# Mutating a minibinder against dehydrogenase/reductase SDR family member 6

Target, dehydrogenase/reductase SDR family member 6: MGRLDGKVIVLSAAAQGIGRAAAIAFAKEGAQVIATDVNEMKLKELEAYKGIQTRVLDVTKKDQIENLCKEIDRIDVLFNVAGFVHHGTILDCTEADWDFTMNVNVRSMYFMIKTFLPKMLAQKSGNIINMSSVASSIKGVVNRCVYSTSKAAVIGLTKSVASDFIDQGIRCNCICPGTVDTPSLRERIQARPDPEQALKDFLARQRTGRMATAEEVAHLCVYLASDESAYVTGNEHIIDGGWSL

Starting binder: REERKRREYEKLLKEADELPDPIKSLVRQILKENGIRVNILYYYVDAIDDLDELYGLAKKFYEKAKKIGLEHAARQFEILAEIAERKREEERRR

Co-folded model of the target and the binder:
Amino acid sequence: MGRLDGKVIVLSAAAQGIGRAAAIAFAKEGAQVIATDVNEMKLKELEAYKGIQTRVLDVTKKDQIENLCKEIDRIDVLFNVAGFVHHGTILDCTEADWDFTMNVNVRSMYFMIKTFLPKMLAQKSGNIINMSSVASSIKGVVNRCVYSTSKAAVIGLTKSVASDFIDQGIRCNCICPGTVDTPSLRERIQARPDPEQALKDFLARQRTGRMATAEEVAHLCVYLASDESAYVTGNEHIIDGGWSL
Amino acid sequence: REERKRREYEKLLKEADELPDPIKSLVRQILKENGIRVNILYYYVDAIDDLDELYGLAKKFYEKAKKIGLEHAARQFEILAEIAERKREEERRR
């Protein structure tokens, strides 16, 4: 018997990174996982795991979200992971960069919550987890202007949904990671002019001297998805190795 | 050699600046080697109307990035071309 036995979980951006690690961890704990992403090829790899079914979903397309919701009888947890990291200052950011980032990082979560929340309200039970970041209202991070703006908006969205629906059986939290060791981060490090120095710089951000693994973040995801966190709502949950201290 | 690569990189960025958005934004982010996740490439392709143009641009920038040793950027353009081609084929079959 796992910590998530019988729970139906829908998550976005499950094909790689934190979303992938969380989907696997959820299924390992007994959840029925509906793992979504736009990258069909990588997403289908998750079908090897018992308890995971996959669906191609573009979270910026309201009609695709609505169609998925119609196919799901019950949803216990909605985990919104999709996100894009724009690199640049306010002077580097174009209006198109702004619109794209806000669409992927914020509007997608708004669509997902707006579509699934009525089903949760009819159940009188629901649990929403949003992926934010330390690069947000928590900490100023260079070259993250529109990214940090969007992730601060996710914190606001989280607290608003929690506040408005707490009396109707709804919880809503967000996760704020620091630097997480993923294949994409490793590739960026190796692409730098001095990869050894780049790795040292990333490691130095965390007071622990190492980056988090995607699995460590997934452990927090499992806790927040489980009934063990029933009293936890409306908060940003920092997991950053002390970077924001 | 490093000076020549730097000059070619700057020229490539200027070429990217002449593109219309959202293609300009995508090409510039890839050239800066910011580690764009593959699912984000799908979102960009979905936002672009002219898939034939996107495919051609992706192939062109792939070759130019590869020539000057931007291996991560080149891989991103290669994936972008693959996504654009798949979507073109899907649209032709409908």
């Amino acid at each position: 018997m796992g910590r998530l036995d019988g729970k139906v979980i829908v998550l976005s951006a499950a094909a790689q990174g934190i979303g992938r690690a969380a989907a696997i961890a959820f299924a390992k704990e007994g959840a029925q996982v509906i793992a979504t992403d736009v990258n069909e090829m990588k997403l289908k790899e998750l079908e090897a795991y018992k308890g995971i079914q996959t669906r191609v979903l573009d979270v910026t397309k309201k009609d695709q979200i609505e169609n998925l919701c119609k196919e799901i009888d019950r949803i216990d947890v909605l985990f919104n992971v999709a996100g894009f990291v724009h690199h640049g200052t306010i002077l580097d950011c174009t209006e198109a960069d702004w619109d794209f980032t806000m669409n992927v990082n914020v509007r997608s979560m708004y669509f997902m919550i707006k579509t699934f929340l009525p089903k949760m309200l009819a159940q009188k039970s629901g649990n929403i987890i949003n992926m934010s970041s330390v690069a947000s209202s928590i900490k100023g991070v260079v070259n993250r202007c529109v990214y940090s703006t969007s992730k601060a908006a996710v914190i606001g969205l989280t607290k608003s949904v929690a506040s408005d629906f707490i009396d109707q059986g709804i919880r809503c939290n967000c996760i704020c990671p620091g630097t997480v060791d993923t294949p994409s981060l490793r590739e960026r490090i190796q692409a730098r002019p001095d990869p050894e120095q780049a790795l040292k710089d990333f490691l130095a951000r965390q007071r622990t001297g190492r980056m988090a693994t995607a699995e460590e973040v997934a452990h927090l995801c499992v806790y927040l998805a489980s009934d063990e966190s029933a009293y936890v709502t409306g908060n940003e949950h920092i997991i950053d190795g002390g970077w924001s201290l | 050699r490093e000076e020549r690569k730097r000059r070619e990189y700057e020229k490539l960025l200027k070429e990217a600046d002449e593109l219309p958005d959202p293609i300009k934004s995508l090409v510039r982010q890839i050239l800066k080697e910011n580690g764009i996740r593959v699912n984000i490439l799908y979102y960009y392709v979905d936002a672009i109307d002219d898939l034939d143009e996107l495919y051609g641009l992706a192939k062109k920038f792939y070759e130019k990035a590869k020539k000057i040793g931007l291996e991560h950027a080149a891989r991103q353009f290669e994936i972008l071309a693959e996504i654009a081609e798949r979507k073109r084929e899907e649209e032709r079959r409908r």

All structures here are computed, and every effect on binding is a prediction that no experiment has tested.

## 1. Ser25 to Lys

What happens when binder Ser25, in helix 2, becomes Lys?

The mutation is expected to hurt. Neither this design nor the starting binder can be placed reliably on the target, so contacts cannot explain the loss. The starting binder remains the current lead.

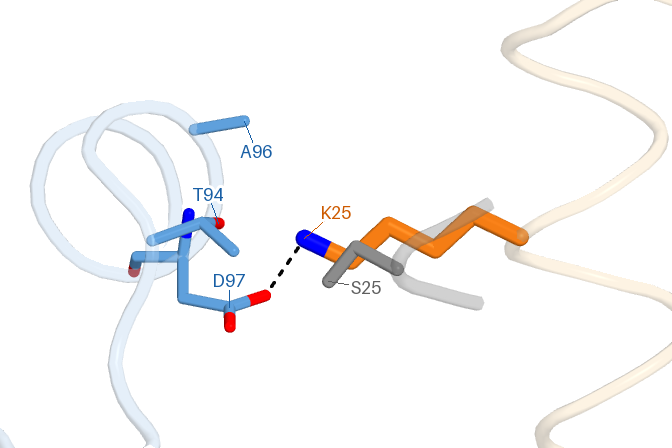
Ser25 to Lys, with the old side chain in gray, the new one in orange and target Thr94, Ala96 and Asp97 in blue. Here and below, any dashes link polar atoms that lie close in one sampled model; the text goes by what most predictions agree on, which may be fewer bonds.

## 2. Asp46 to Trp

How does the binder fare with Asp46, in helix 3, changed to Trp?

It is less likely to bind, by the model, and Asp stays. A small acid gives way to a bulky aromatic ring, but neither version has a dependable pose that would show why this matters.

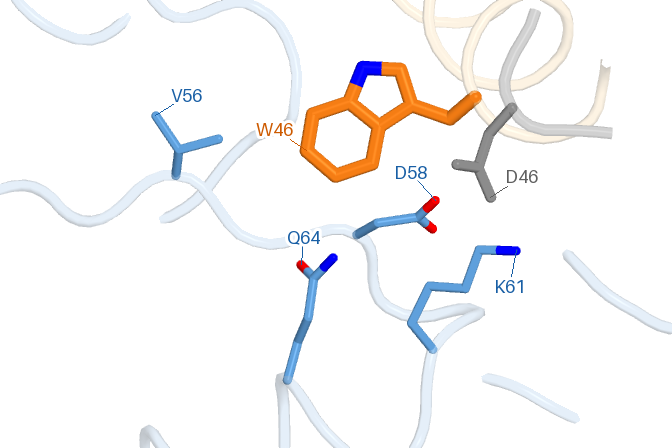
Asp46 to Trp, with target Asp58, Lys61 and Gln64.

## 3. Gln29 to Ala

What comes of shortening Gln29 to Ala in the binder's helix 2?

The design is inferior by the score and is set aside. Ala suits helices but lacks the amide of Gln; with the interface still uncertain, the cause is unknown.

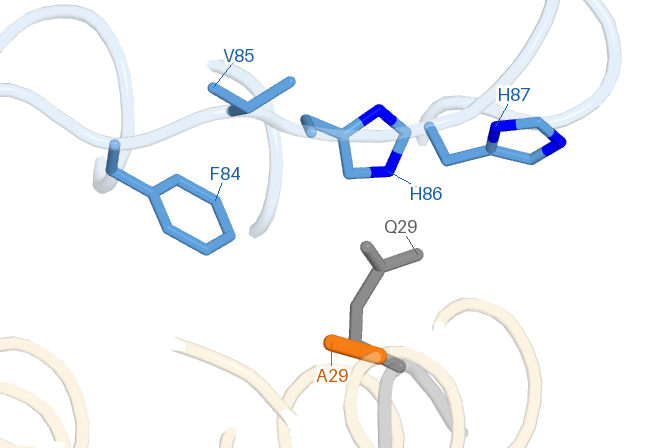
Gln29 to Ala, with target Phe84, His86 and His87.

## 4. Arg86 to Met

Does changing Arg86 to Met, in the binder's helix 5, make a difference?

Predicted binding is essentially unchanged. Removing this positive charge leaves the binder's placement unresolved, and the current lead keeps Arg.

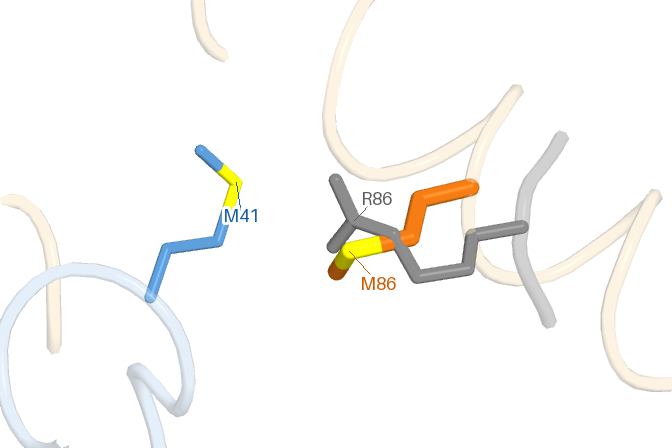
Arg86 to Met, with target Met41.

## 5. Ser25 to Ala

What if binder Ser25 becomes Ala?

This is a predicted loss, so Ser stays. Only a hydroxyl is removed, which suggests that the group is useful, although no trustworthy pose identifies a partner for it.

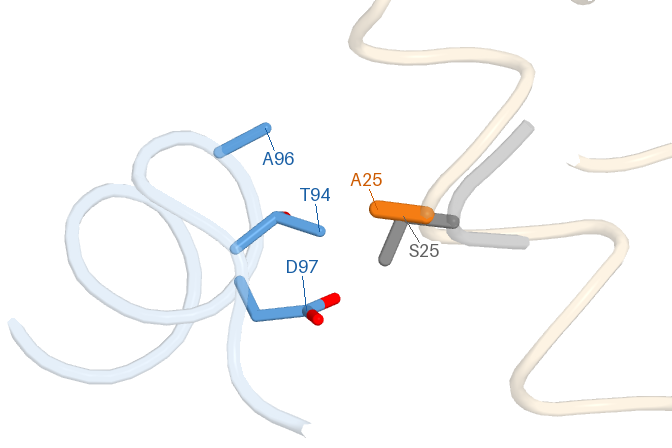
Ser25 to Ala, with target Thr94, Ala96 and Asp97.

## 6. Gly35 to Asp

What is the effect of Gly35 to Asp, in the loop between the binder's helices 2 and 3?

The design is about level with the current lead by the score and is not kept. Adding an acidic side chain at this flexible position does not settle how the binder sits on the target.

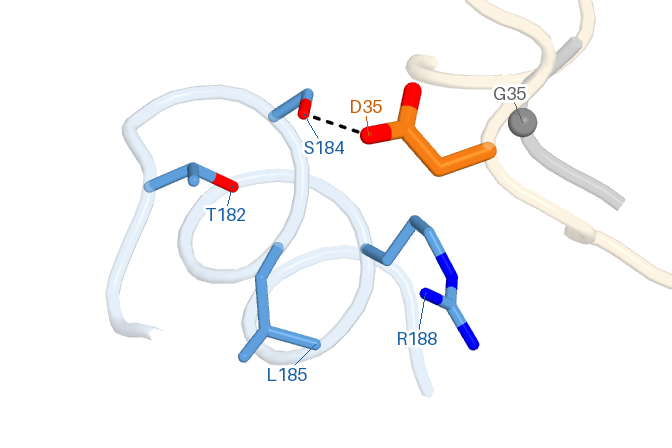
Gly35 to Asp, with target Ser184, Leu185 and Arg188.

## 7. Asn34 to His

How does Asn34 to His, in the same binder loop, compare with the current lead?

This design is more likely to bind, by the model. A well-defined complex now appears, with binder His34 resting against target His87. The imidazole ring offers a broader packing surface than the amide of Asn, which may help anchor the loop. The design becomes the current lead.

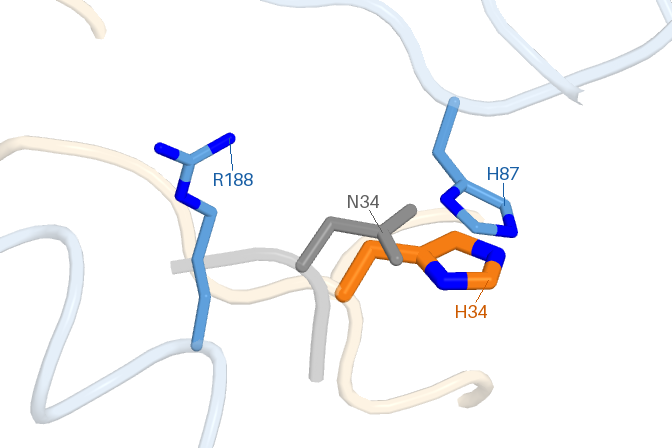
Asn34 to His, with target His87 and Arg188.

## 8. Ala16 to Phe

What follows from enlarging Ala16 to Phe in the binder's helix 1?

The design is predicted to bind more weakly and is dropped. Ala16 has no consistent contact with the target, yet with Phe the pose becomes uncertain. The effect may be indirect, perhaps through a large ring disturbing the binder's own packing.

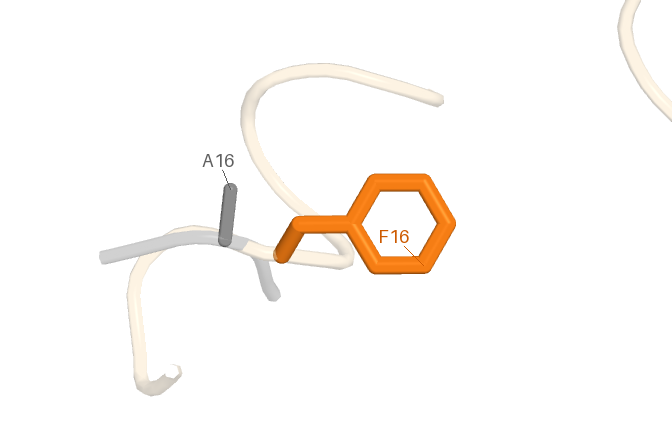
Ala16 to Phe, with no target residue near enough to be drawn.

## 9. Ile40 to Leu

Does it matter if Ile40, in the binder's helix 3, becomes its isomer Leu?

The predicted loss is large, and Ile stays. Ile40 nestles against target Phe84 and Phe100, whereas the Leu design has no reliable placement. The side chains are similarly hydrophobic but branch at different carbons, so this aromatic patch probably selects for shape as well as nonpolar character.

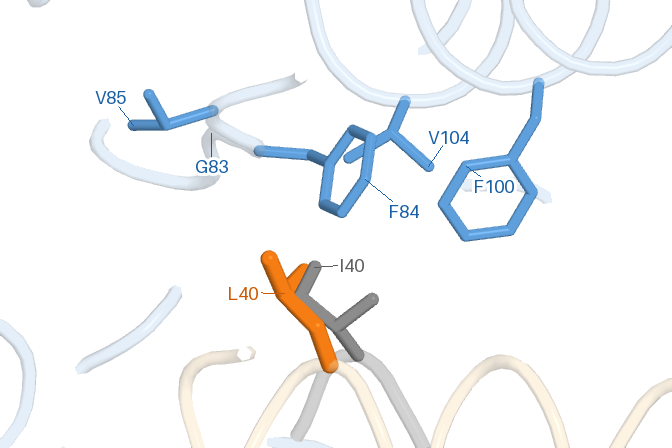
Ile40 to Leu, with target Phe84, Phe100 and Val104.

## 10. Arg37 to Asp

What does reversing a charge in the binder's loop, Arg37 to Asp, do?

The mutation is expected to help. Arg37 lies against target Gln16 and Ser184; Asp keeps the Ser184 contact and forms a hydrogen bond with Gln16, whose amide is a suitable donor for a carboxylate. Elsewhere, binder His72 gains a hydrogen bond to target Glu187. Either bond may contribute, and Asp37 joins His34 in the current lead.

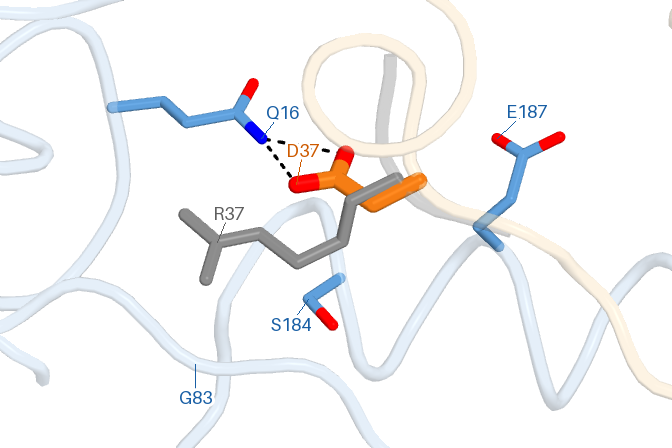
Arg37 to Asp, with target Gln16, Ser184 and Glu187.

## 11. Asp46 to Ile

How does the binder respond to Asp46 to Ile in helix 3?

It is far less likely to bind, by the model, and the mutation is discarded. Asp46 sits close to target Asp58, where the two negative charges should repel. Ile removes that conflict, yet the pose becomes unreliable. Losing the charge is evidently not enough, and a branched hydrocarbon may be a poor match for this polar site.

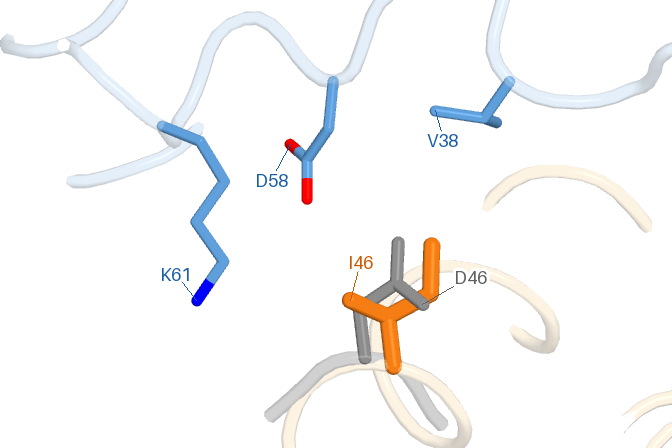
Asp46 to Ile, with target Val38, Asp58 and Lys61.

## 12. Asp46 to Asn

What if binder Asp46 becomes Asn?

The design is predicted to bind much more tightly. In place of the like-charge pairing, Asn46 hydrogen-bonds to target Asp58, and its backbone hydrogen-bonds to target Lys61. Asn is nearly the size of Asp, but its neutral amide can donate to a carboxylate. Given the losses with Trp and Ile, the site seems to prefer a compact, polar, uncharged side chain. Asn46 is carried forward.

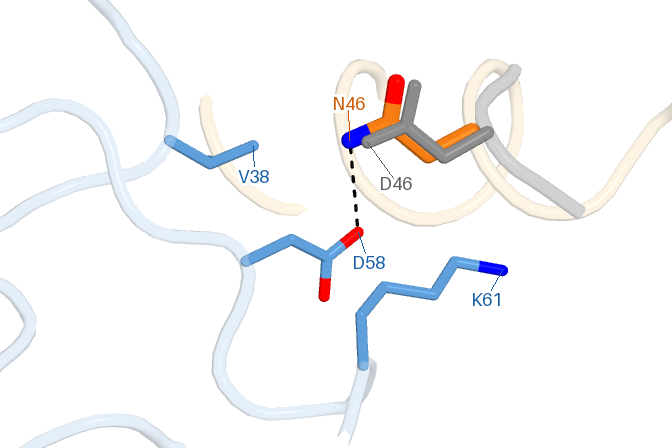
Asp46 to Asn, with target Val38, Asp58 and Lys61.

## 13. Glu33 to Thr

What is the result of Glu33 to Thr, in the binder loop that carries His34?

Predicted binding hardly moves, so the current lead stands. Glu33 only grazes target Ala191, while Thr forms a hydrogen bond to that residue's backbone. A new hydrogen bond need not bring a net gain, possibly because both partners must give up bonds to water.

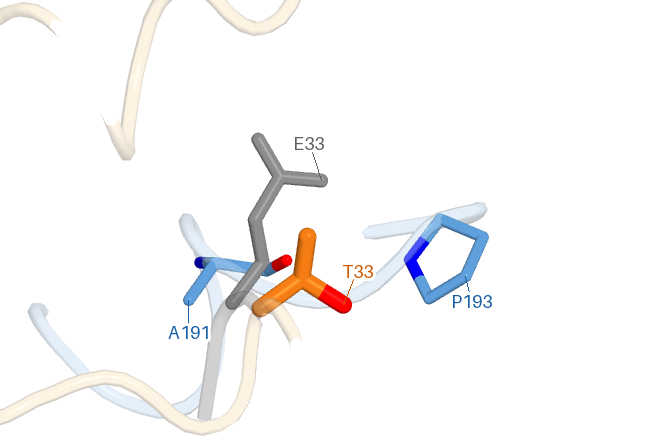
Glu33 to Thr, with target Ala191 and Pro193.

## 14. Glu33 to Gly

And what if binder Glu33 becomes Gly?

This design is superior by the score and becomes the current lead. The contacts do not explain why: the faint touch on target Ala191 merely extends to Arg192, and binder Asn39 loses its hydrogen bond to the target's own Asn39. Gly may let the loop adopt a shape that is less accessible to Glu or Thr.

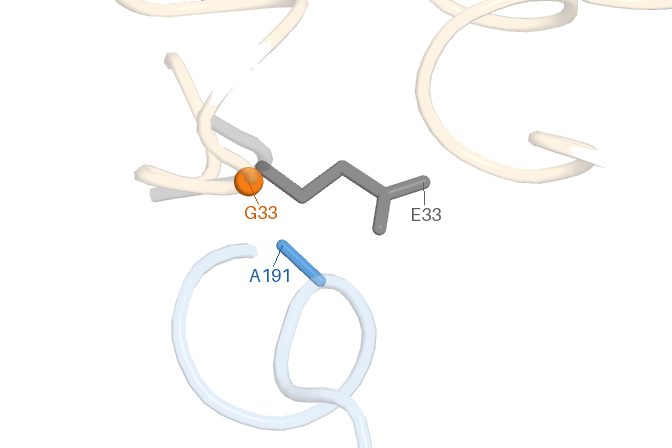
Glu33 to Gly, with target Ala191.

## 15. Ser25 to Trp

How does Ser25 to Trp, in the binder's helix 2, affect the current lead?

It is expected to hurt badly and is not kept. In the current lead, Ser25 hydrogen-bonds to target Asp97. Trp instead spreads across target Phe84, His86, His87 and Asp97, with hydrogen bonds to His86 and the backbone of His87.

Elsewhere, binder Ile40 loses contact with target Phe100, and binder Asn46 loses its backbone bond to target Lys61. Binder Asp21 comes against target Thr94 and near the like charge of Asp97. The large ring appears to shift the binder, gaining local contacts at the expense of more valuable ones.

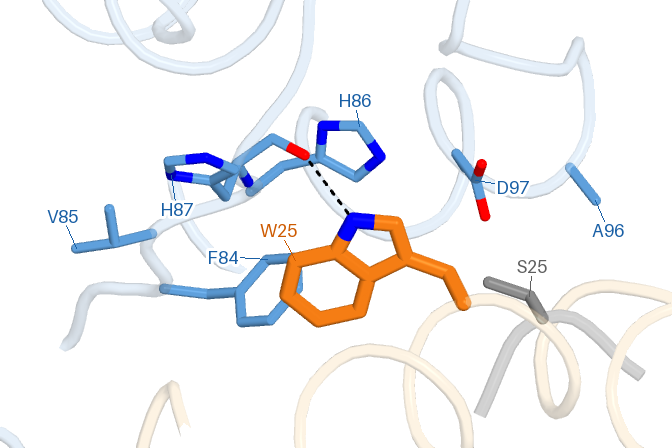
Ser25 to Trp, with target Phe84, His86, His87 and Asp97.

## 16. Ser25 to Arg

What happens when binder Ser25 becomes Arg?

The design is predicted to bind far more weakly, and Ser is retained. Arg replaces the hydrogen bond to target Asp97 with a salt bridge and lies against target Ala96 and Asp97. These contacts look favorable and do not account for the loss. Since Lys, Ala and Trp also fare worse than Ser, the position probably needs both small size and a hydroxyl.

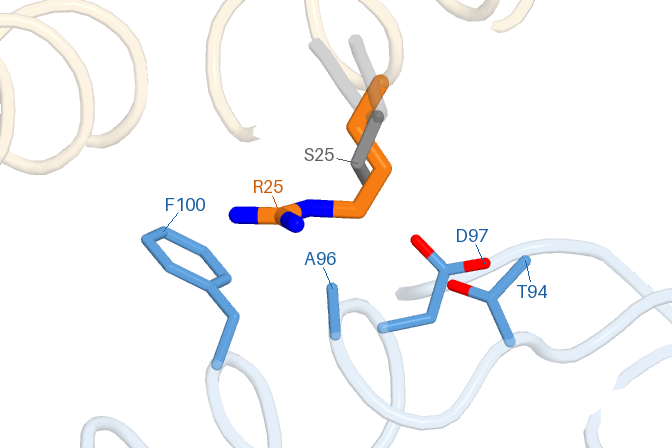
Ser25 to Arg, with target Ala96, Asp97 and Phe100.

## What this target wants from a binder

The best overall is design 14, which combines Glu33 to Gly, Asn34 to His, Arg37 to Asp and Asp46 to Asn. It has a confidently modeled interface and is predicted to bind far more tightly than the starting binder.

Final binder: REERKRREYEKLLKEADELPDPIKSLVRQILKGHGIDVNILYYYVNAIDDLDELYGLAKKFYEKAKKIGLEHAARQFEILAEIAERKREEERRR

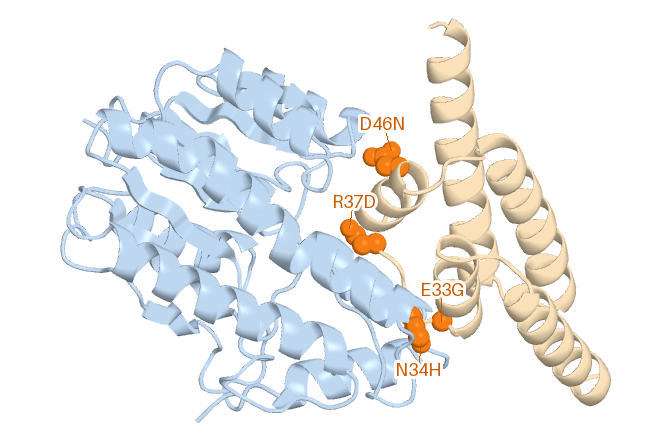
The final complex, with the target in pale blue, the binder in pale orange and the side chains that differ from the start as orange spheres.

The predictions favor a hydrophobic center on the binder's helix 3, with Ile at position 40 against target Phe84 and Phe100. Around it, binder Ile36 meets target Phe84, binder Tyr43 and Tyr44 meet target Phe100, and binder Tyr42 and Tyr43 meet target Val38, although these positions are not varied here.

Beyond that center, they favor compact polar side chains: binder Ser25 for target Asp97, binder Asp37 for target Gln16, and especially binder Asn46 for target Asp58. The binder's loop does best with Gly33 and with His34 against target His87, while binder His72 supplies a hydrogen bond to target Glu187 from helix 5.

The predictions argue against an acid or a large hydrophobic group at binder position 46, enlarging Ser25 or removing its hydroxyl, Leu at position 40, and Phe at position 16. They favor side chains that fit without disturbing the rest of the interface over those that simply add contacts.